Q: The target is the Ner winged helix-turn-helix DNA-binding domain-containing protein from Methylobrevis pamukkalensis.

Target sequence: MVDMQTKTLTPQIPEKPAERRAWIKFQLELRGTTFTGLAAELGVTLQAVSNTAFGRPNNRVEARLAQEIGVPQAALFSEHFDSNGQRIRALSARRRHVTPSTPTHNVEFPEAC

Starting antibody Fv, each chain numbered sequentially: VH: EVQLVESGGGLVQPKGSLKLSCAASGFTLSNFGMNWVRQAPGKGLEWVARIWNKLFNYVTYYADSVKDRFTISRDDSQSMLYLQMNNLKTEDTAMYYCVRYGSGYWGQGTSVTVSS VL: DIQMTQSPASLSASVGETVTITCRASGNINDKLAWFQQKQGKSPQLLVYNADILQDGVPSRFSGSGSGTQYSLKINSLQPEDFGSYYCQHQDDQSSTFGGGTKLEIK

Predicted complex (target, then binder):
């Protein structure tokens, strides 16, 4: 029985960074492309694409990865967006400055641009 | 090469039913969400419905104008997308396009005319 | 639902000119905006997605810009093949909305 009916379920994209990057690589391979190919088309380094797939914020690379795989960008990189679909401002600058030991802060990566 | 070919359009009376088909080739349909988009004669584009793929458990969404009358479905094993249209109205008269999510690939369209 | 207001509805221009078409969203759409070209009697073709990313194979004379609620498509050095209709589209996970369209005609 093929499930063709409407459903309200969560997406089945790996959430852990390393697993998600591996999953993204696999999805690109199924579609005949690679991180190297996308890097060339976007005019960025291979490392920029690989780091973005791992979770480093980069709006343009994220959008291209999402477009190629055929999923919403906010579903692929949900940690970069809030519940309203708004992009979360990055906090990685705090991580590069020796950060105070403040409990309960959300940790965010800077937008790579 | 990616191709999307719609079929099943025609002339139908108001309150009638029609089922559109879209045959996909050149890509693996199961990797993508799919849409129907329509264009009334001389008018702009209007999104009609979306069905997500297995990754999103085949969740469907509809424009308010067609909700409860139209049903989008897919058969990934046959690489087919469908639109079942019930209780048709004259305002449903349009060219209907099959569109892969991401909006980069469109079929040529199939014409539906709802006329009394 | 987000409404898309596209302007102008009609635009006349000559080959070699530069034109700009705009879309305004009724709320912040976070760069989730695409631009399409539709030539007479043909299916729409994607030009730009995510506000400013050019689709593969689209000439570089096309460019998208904007953020928040205001977006633009710019066509530099118009060519004869650029005349037709243009649409913006907002799309999220659950729905999609097109602008009303812009008909670009030869002056």
């Amino acid at each position: 029985m093929v499930d063709m009916q409407t459903k309200t379920l969560t997406p089945q994209i790996p959430e852990k960074p390393a697993e998600r990057r591996a999953w993204i690589k696999f999805q690109l391979e199924l579609r005949g492309t690679t991180f190297t190919g996308l890097a060339a088309e976007l005019g960025v380094t291979l490392q920029a694409v690989s780091n973005t797939a791992f979770g480093r914020p980069n709006n343009r690379v994220e959008a291209r990865l999402a477009q190629e795989i055929g999923v919403p960008q906010a579903a692929l990189f949900s940690e970069h967006f809030d519940s309203n679909g708004q992009r979360i401002r990055a906090l990685s600058a705090r991580r590069r400055h020796v950060t105070p030991s403040t409990p309960t802060h959300n940790v965010e990566f800077p937008e790579a641009c | 090469e990616v191709q999307l070919v719609e079929s099943g359009g025609g002339l139908v009376q108001p309150k009638g039913s029609l089922k559109l088909s879209c045959a996909a080739s050149g890509f693996t349909l199961s990797n993508f969400g799919m849409n129907w988009v329509r264009q009334a004669p001389g008018k702009g584009l209007e999104w009609v419905a979306r069905i997500w793929n297995k990754l999103f458990n085949y969740v469907t969404y509809y424009a308010d104008s067609v909700k409860d009358r139209f049903t989008i479905s897919r058969d990934d094993s046959q690489s087919m997308l469908y639109l079942q249209m019930n209780n048709l109205k004259t305002e449903d008269t349009a060219m209907y396009y099959c569109v892969r999510y991401g909006s980069g690939y469109w079929g040529q369209g199939t014409s539906v005319t709802v006329s009394s | 639902d987000i409404q898309m207001t596209q302007s102008p509805a009609s635009l006349s221009a000559s080959v070699g000119e530069t034109v700009t078409i705009t879309c305004r969203a009724s709320g912040n759409i976070n760069d989730k905006l695409a631009w399409f070209q539709q030539k007479q009697g043909k299916s729409p073709q994607l030009l730009v997605y995510n506000a400013d990313i050019l689709q593969d194979g689209v000439p570089s004379r096309f460019s998208g810009s904007g953020s928040g609620t205001q977006y633009s498509l710019k066509i530099n050095s118009l060519q004869p093949e650029d005349f037709g209709s243009y649409y913006c589209q907002h799309q999220d996970d659950q729905s999609s909305t097109f602008g009303g369209g812009t008909k670009l005609e030869i002056k």

A: All structures and binding outcomes here come from computation, not from experiments.

Q: Trial 1 changes heavy F to L at position 56 and light N to H at position 28. Heavy F56 packs against target P11, V71, P72 and A75; light N28 grazes target Q86. What happens?

A: Predicted affinity falls sharply, and no reliable complex emerges. Leucine may underfill the ring's hydrophobic site, though the histidine could also matter.

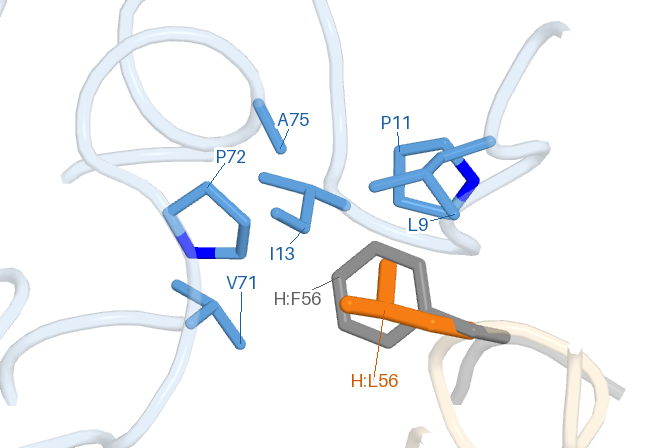
Heavy F to L at position 56 near target P11, V71 and P72, with the old side chain gray, the new orange and the target blue. The close-ups each come from a single predicted structure, whose polar contacts are dashed; the description keeps to bonds found in a majority of the models.

Q: Trial 2 pairs heavy L to S at position 55 with heavy G to T at position 102. The leucine touches target Q12, I13 and W23; the glycine's backbone hydrogen-bonds to target Q67.

A: This is expected to hurt badly, leaving the docking uncertain. Serine offers little nonpolar surface, and threonine may strain the loop.

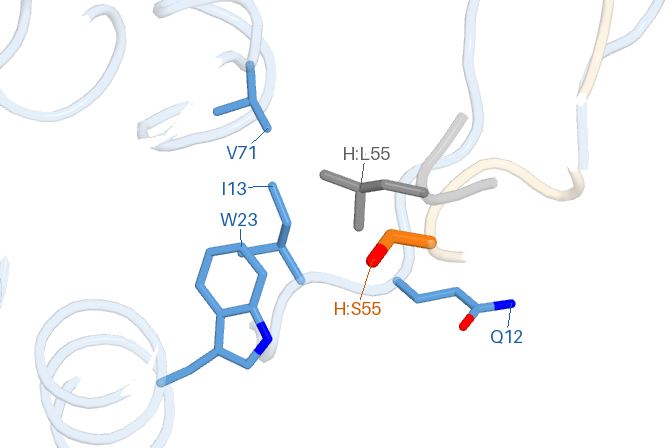
Heavy L to S at position 55, with target Q12, I13 and W23.

Q: Trial 3 makes heavy G to V at position 33 and heavy N to K at position 57. The glycine brushes target G70, the asparagine target T10 and Q12.

A: Predicted affinity drops steeply, with no trustworthy arrangement. Such faint contacts do not explain the loss.

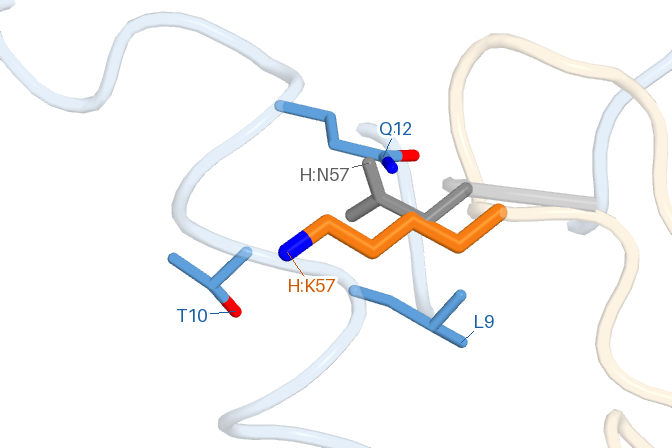
Heavy N to K at position 57, with target T10 and Q12.

Q: Trial 4 brings heavy F to Y at position 32 and light D to E at position 93. The old residues lie against target G70 and P72, respectively.

A: Predicted affinity rises, and this becomes the baseline. Heavy Y32 keeps its packing and hydrogen-bonds to target R31, while the longer light E93 also reaches target L9. Light N28 now packs against target Q86. Either mutation may contribute by extending a side chain's reach.

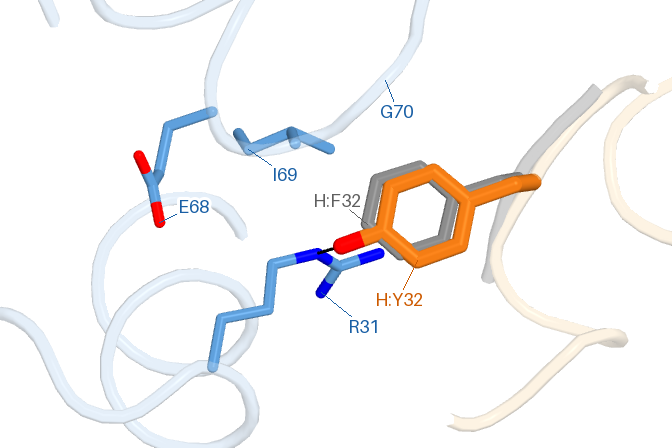
Heavy F to Y at position 32, with target R31 and G70.

Q: What about trial 5, heavy Y to F at position 101 and light I to T at position 53? The tyrosine covers target G70, V71 and P72; the isoleucine meets target R60.

A: A large fall in affinity is predicted, and the binding mode is unclear. Losing either the tyrosine's hydroxyl or the isoleucine's nonpolar bulk could be responsible.

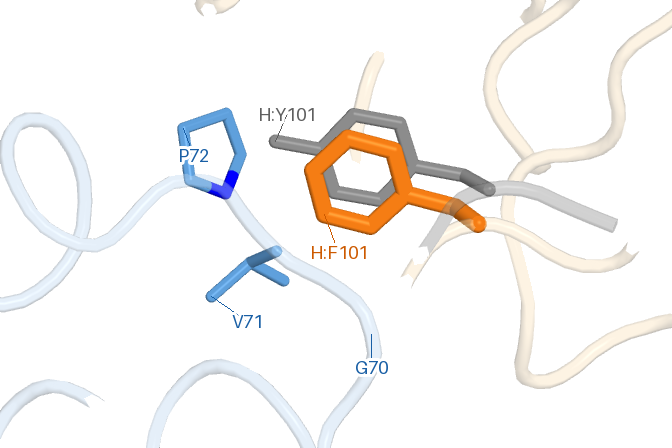
Heavy Y to F at position 101, with target G70, V71 and P72.

Q: Trial 6 has light N to V at position 28 and light Y to R at position 49. The asparagine hydrogen-bonds to target Q86; the tyrosine does so to target R64 and touches Q67.

A: The pair is expected to hurt greatly and yields no dependable structure. Valine cannot form side-chain hydrogen bonds, and arginine may repel target R64.

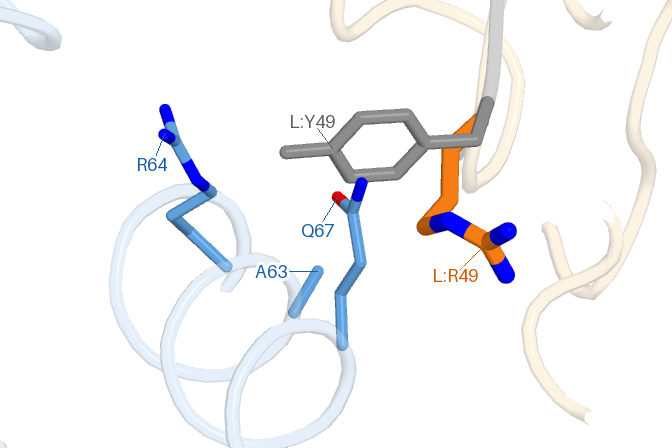
Light Y to R at position 49, with target R64 and Q67.

Q: Trial 7 takes heavy F to W at position 56 and light N to Q at position 30. The ring nestles among target L9, P11, V71, P72 and A75; the asparagine hydrogen-bonds to the target backbone at G85 and R87.

A: Predicted affinity plunges, without a credible complex. Both replacements are larger and may overshoot closely fitted sites.

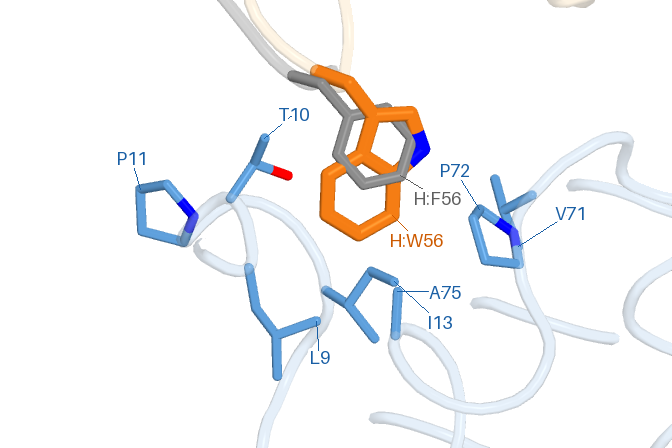
Heavy F to W at position 56, with target P11, V71, P72 and A75.

Q: Trial 8 combines heavy N to L at position 31 with light Y to F at position 49. The asparagine rests on target R31; the tyrosine still contacts target R64 and Q67.

A: These are expected to help, and both join the baseline. Heavy L31 packs against target L30 and R31, with a backbone hydrogen bond to the latter. Light F49 lies along target A63, R64 and Q67. Light Q55 replaces heavy G102 in hydrogen-bonding to target Q67. Added nonpolar contact plausibly outweighs the lost hydroxyl.

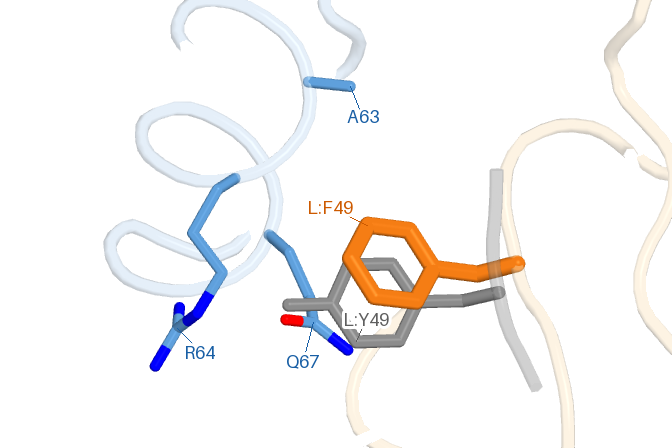
Light Y to F at position 49, with target A63, R64 and Q67.

Q: Trial 9 reverts heavy Y to F at position 32 and light F to Y at position 49. Currently the tyrosine touches target R31 and G70, the phenylalanine target A63, R64 and Q67.

A: Predicted affinity falls a long way. Heavy F32 cannot hydrogen-bond to target R31, and light Y49 leaves target A63. Hydroxyl placement seems important, though the two effects cannot be separated.

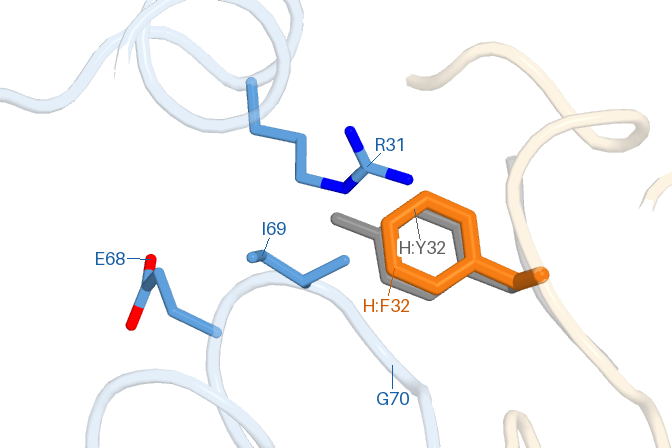
Heavy Y to F at position 32, with target R31 and G70.

Q: Trial 10 introduces heavy L to R at position 55 and light E to R at position 93. The leucine contacts target P11, Q12, I13 and W23, the glutamate target P72.

A: They are expected to hurt severely, and no convincing fit remains. Long, positive side chains probably suit these largely nonpolar surfaces poorly.

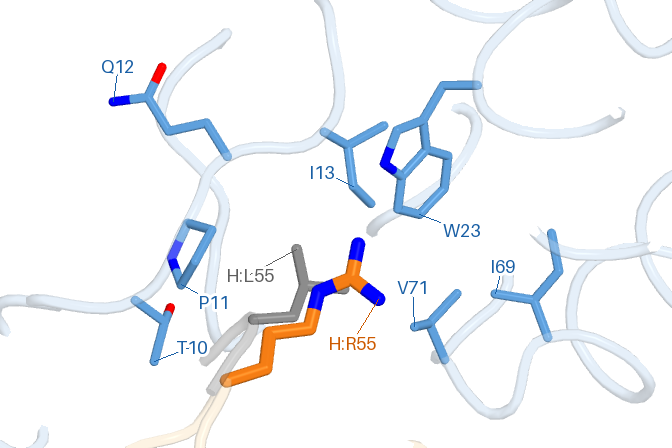
Heavy L to R at position 55, with target Q12, I13 and W23.

Q: Trial 11 changes heavy G to S at position 104 and light K to A at position 32. The glycine has no lasting target contact; the lysine skims target G85.

A: Predicted affinity rises, giving a new baseline. The serine only grazes target Q67, and the alanine makes no stable contact. However, hydrogen bonds form from heavy G102 to target Q67, light N30 to the target G85 backbone, and light D31 to target N59, while light F49, Q55 and D56 each give up some contact. The benefit may be indirect, through loop positioning.

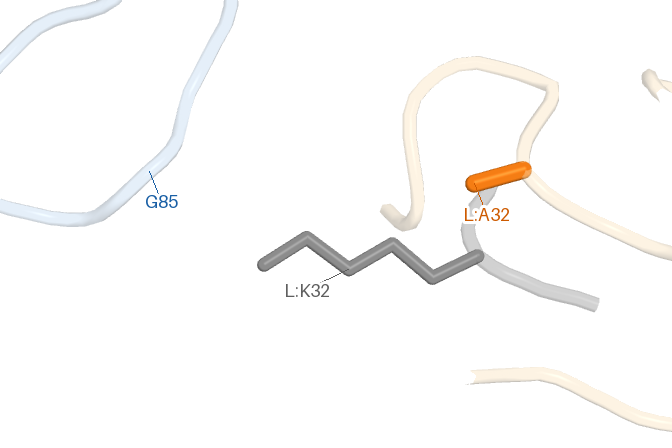
Light K to A at position 32, with target G85.

Q: Trial 12 tries heavy Y to N at position 101 and light N to Q at position 50. The tyrosine spans target G70 to P72; the asparagine touches target A63.

A: Here predicted affinity falls heavily. Light Q50 gains a hydrogen bond to target Q73, but heavy N101 scarcely reaches target G70, and heavy Y32, F56 and G102 lose contacts. The ring may support its neighbors too.

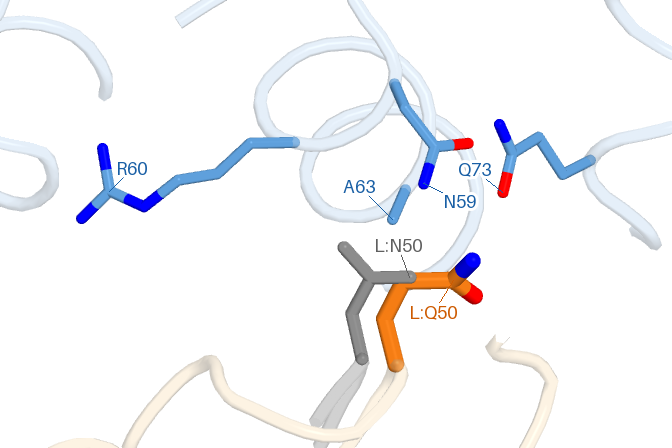
Light N to Q at position 50, with target A63 and Q73.

Q: Trial 13 makes heavy N to D at position 53 and light I to L at position 53. The asparagine has no regular target partner; the isoleucine leans on target R60.

A: Predicted affinity is about unchanged, so the baseline stays. The aspartate makes no lasting contact, and leucine keeps the packing, presumably through similar size and chemistry.

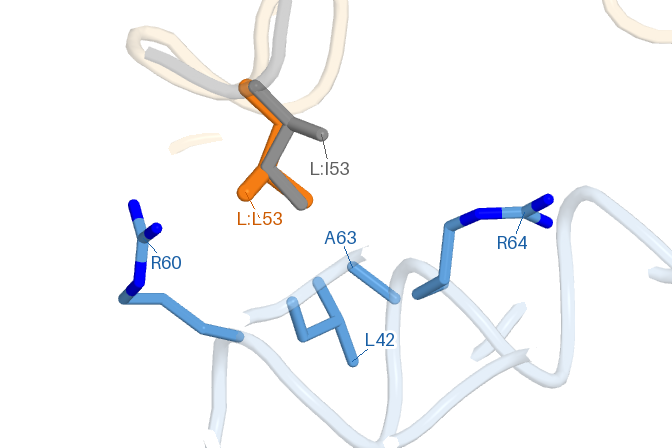
Light I to L at position 53, with target R60 and R64.

Q: Trial 14 pairs heavy L to F at position 31 with heavy Y to H at position 101. The leucine meets target L30 and R31, the tyrosine target G70 to P72.

A: This is expected to hurt considerably. Heavy F31 preserves the leucine's contacts, but heavy H101 disengages and heavy G102 loses its bond to target Q67. The smaller, more polar histidine is the likelier cause.

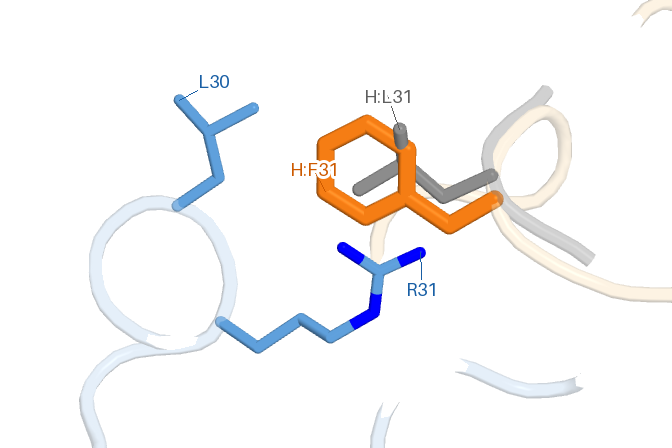
Heavy L to F at position 31, with target L30 and R31.

Q: Trial 15 has heavy V to M at position 59 and heavy Y to E at position 101. The valine brushes target K7; the tyrosine again covers target G70 to P72.

A: Predicted affinity falls, though less steeply. Heavy M59 packs against target L9, while heavy E101 just grazes target G70. The methionine may partly offset the missing ring.

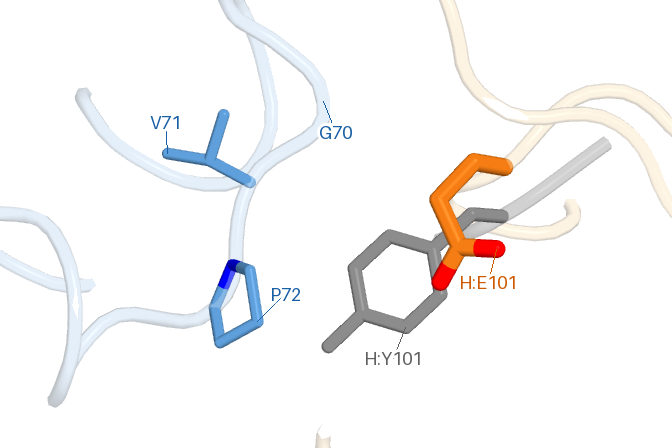
Heavy Y to E at position 101, with target G70, V71 and P72.

Q: Trial 16 changes light N to M at position 30 and light N to R at position 50. The first hydrogen-bonds to the target backbone at G85 and R87; the second touches target A63.

A: Predicted affinity falls markedly. Light R50 hydrogen-bonds to target Q73, but light M30 merely packs against target G85 and Q86, and light N28 and D31 lose hydrogen bonds. Disrupting that polar network probably costs more than the arginine adds.

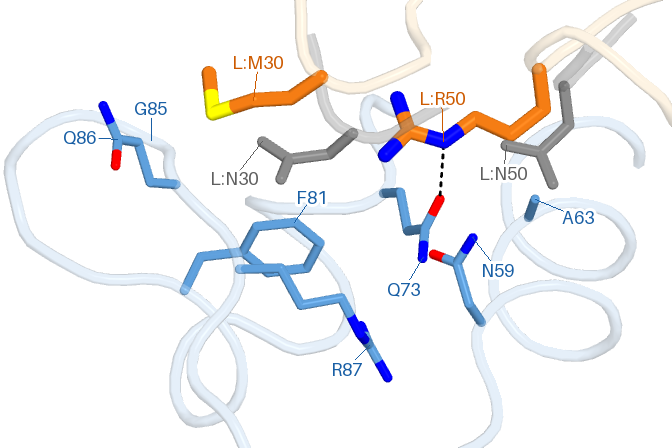
Light N to M at position 30 and N to R at position 50, with target Q73, G85, Q86 and R87.

Q: Which design is best overall?

A: The trial 11 baseline, carrying heavy L31, Y32 and S104 and light A32, F49 and E93. Its predicted affinity is far above the start's, with a confidently modelled interface.

Its sequence: VH: EVQLVESGGGLVQPKGSLKLSCAASGFTLSLYGMNWVRQAPGKGLEWVARIWNKLFNYVTYYADSVKDRFTISRDDSQSMLYLQMNNLKTEDTAMYYCVRYGSSYWGQGTSVTVSS VL: DIQMTQSPASLSASVGETVTITCRASGNINDALAWFQQKQGKSPQLLVFNADILQDGVPSRFSGSGSGTQYSLKINSLQPEDFGSYYCQHQDEQSSTFGGGTKLEIK

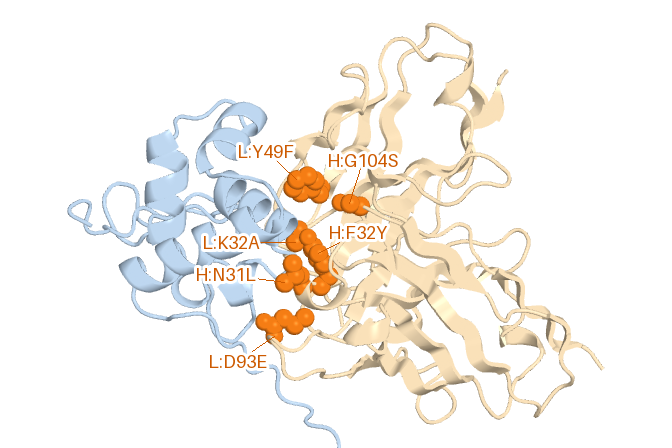
The final complex, target pale blue and binder pale orange, with changed side chains as orange spheres.

Q: What does this target want from a binder?

A: The predictions favor aromatic cover around target G70 to P72, from heavy W52, F56 and Y101, with heavy L55 against target I13 and W23. Target L30 and R31 suit a nonpolar heavy residue 31 and a hydrogen-bonding heavy Y32. On the light chain, they favor F49 against target R64 and Q67, isoleucine or leucine at 53, and acidic D52 pairing with target R60. Short polar light N28, N30 and D31 supply hydrogen bonds to target G85 to R87 and N59, beside a small A32.

Since the mutations come in pairs, individual preferences remain inferences. Still, the predictions argue against replacing heavy Y101, resizing heavy F56, making heavy L55 polar, putting arginine at light 49 or 93, or trading light N30's hydrogen bonds for bulk.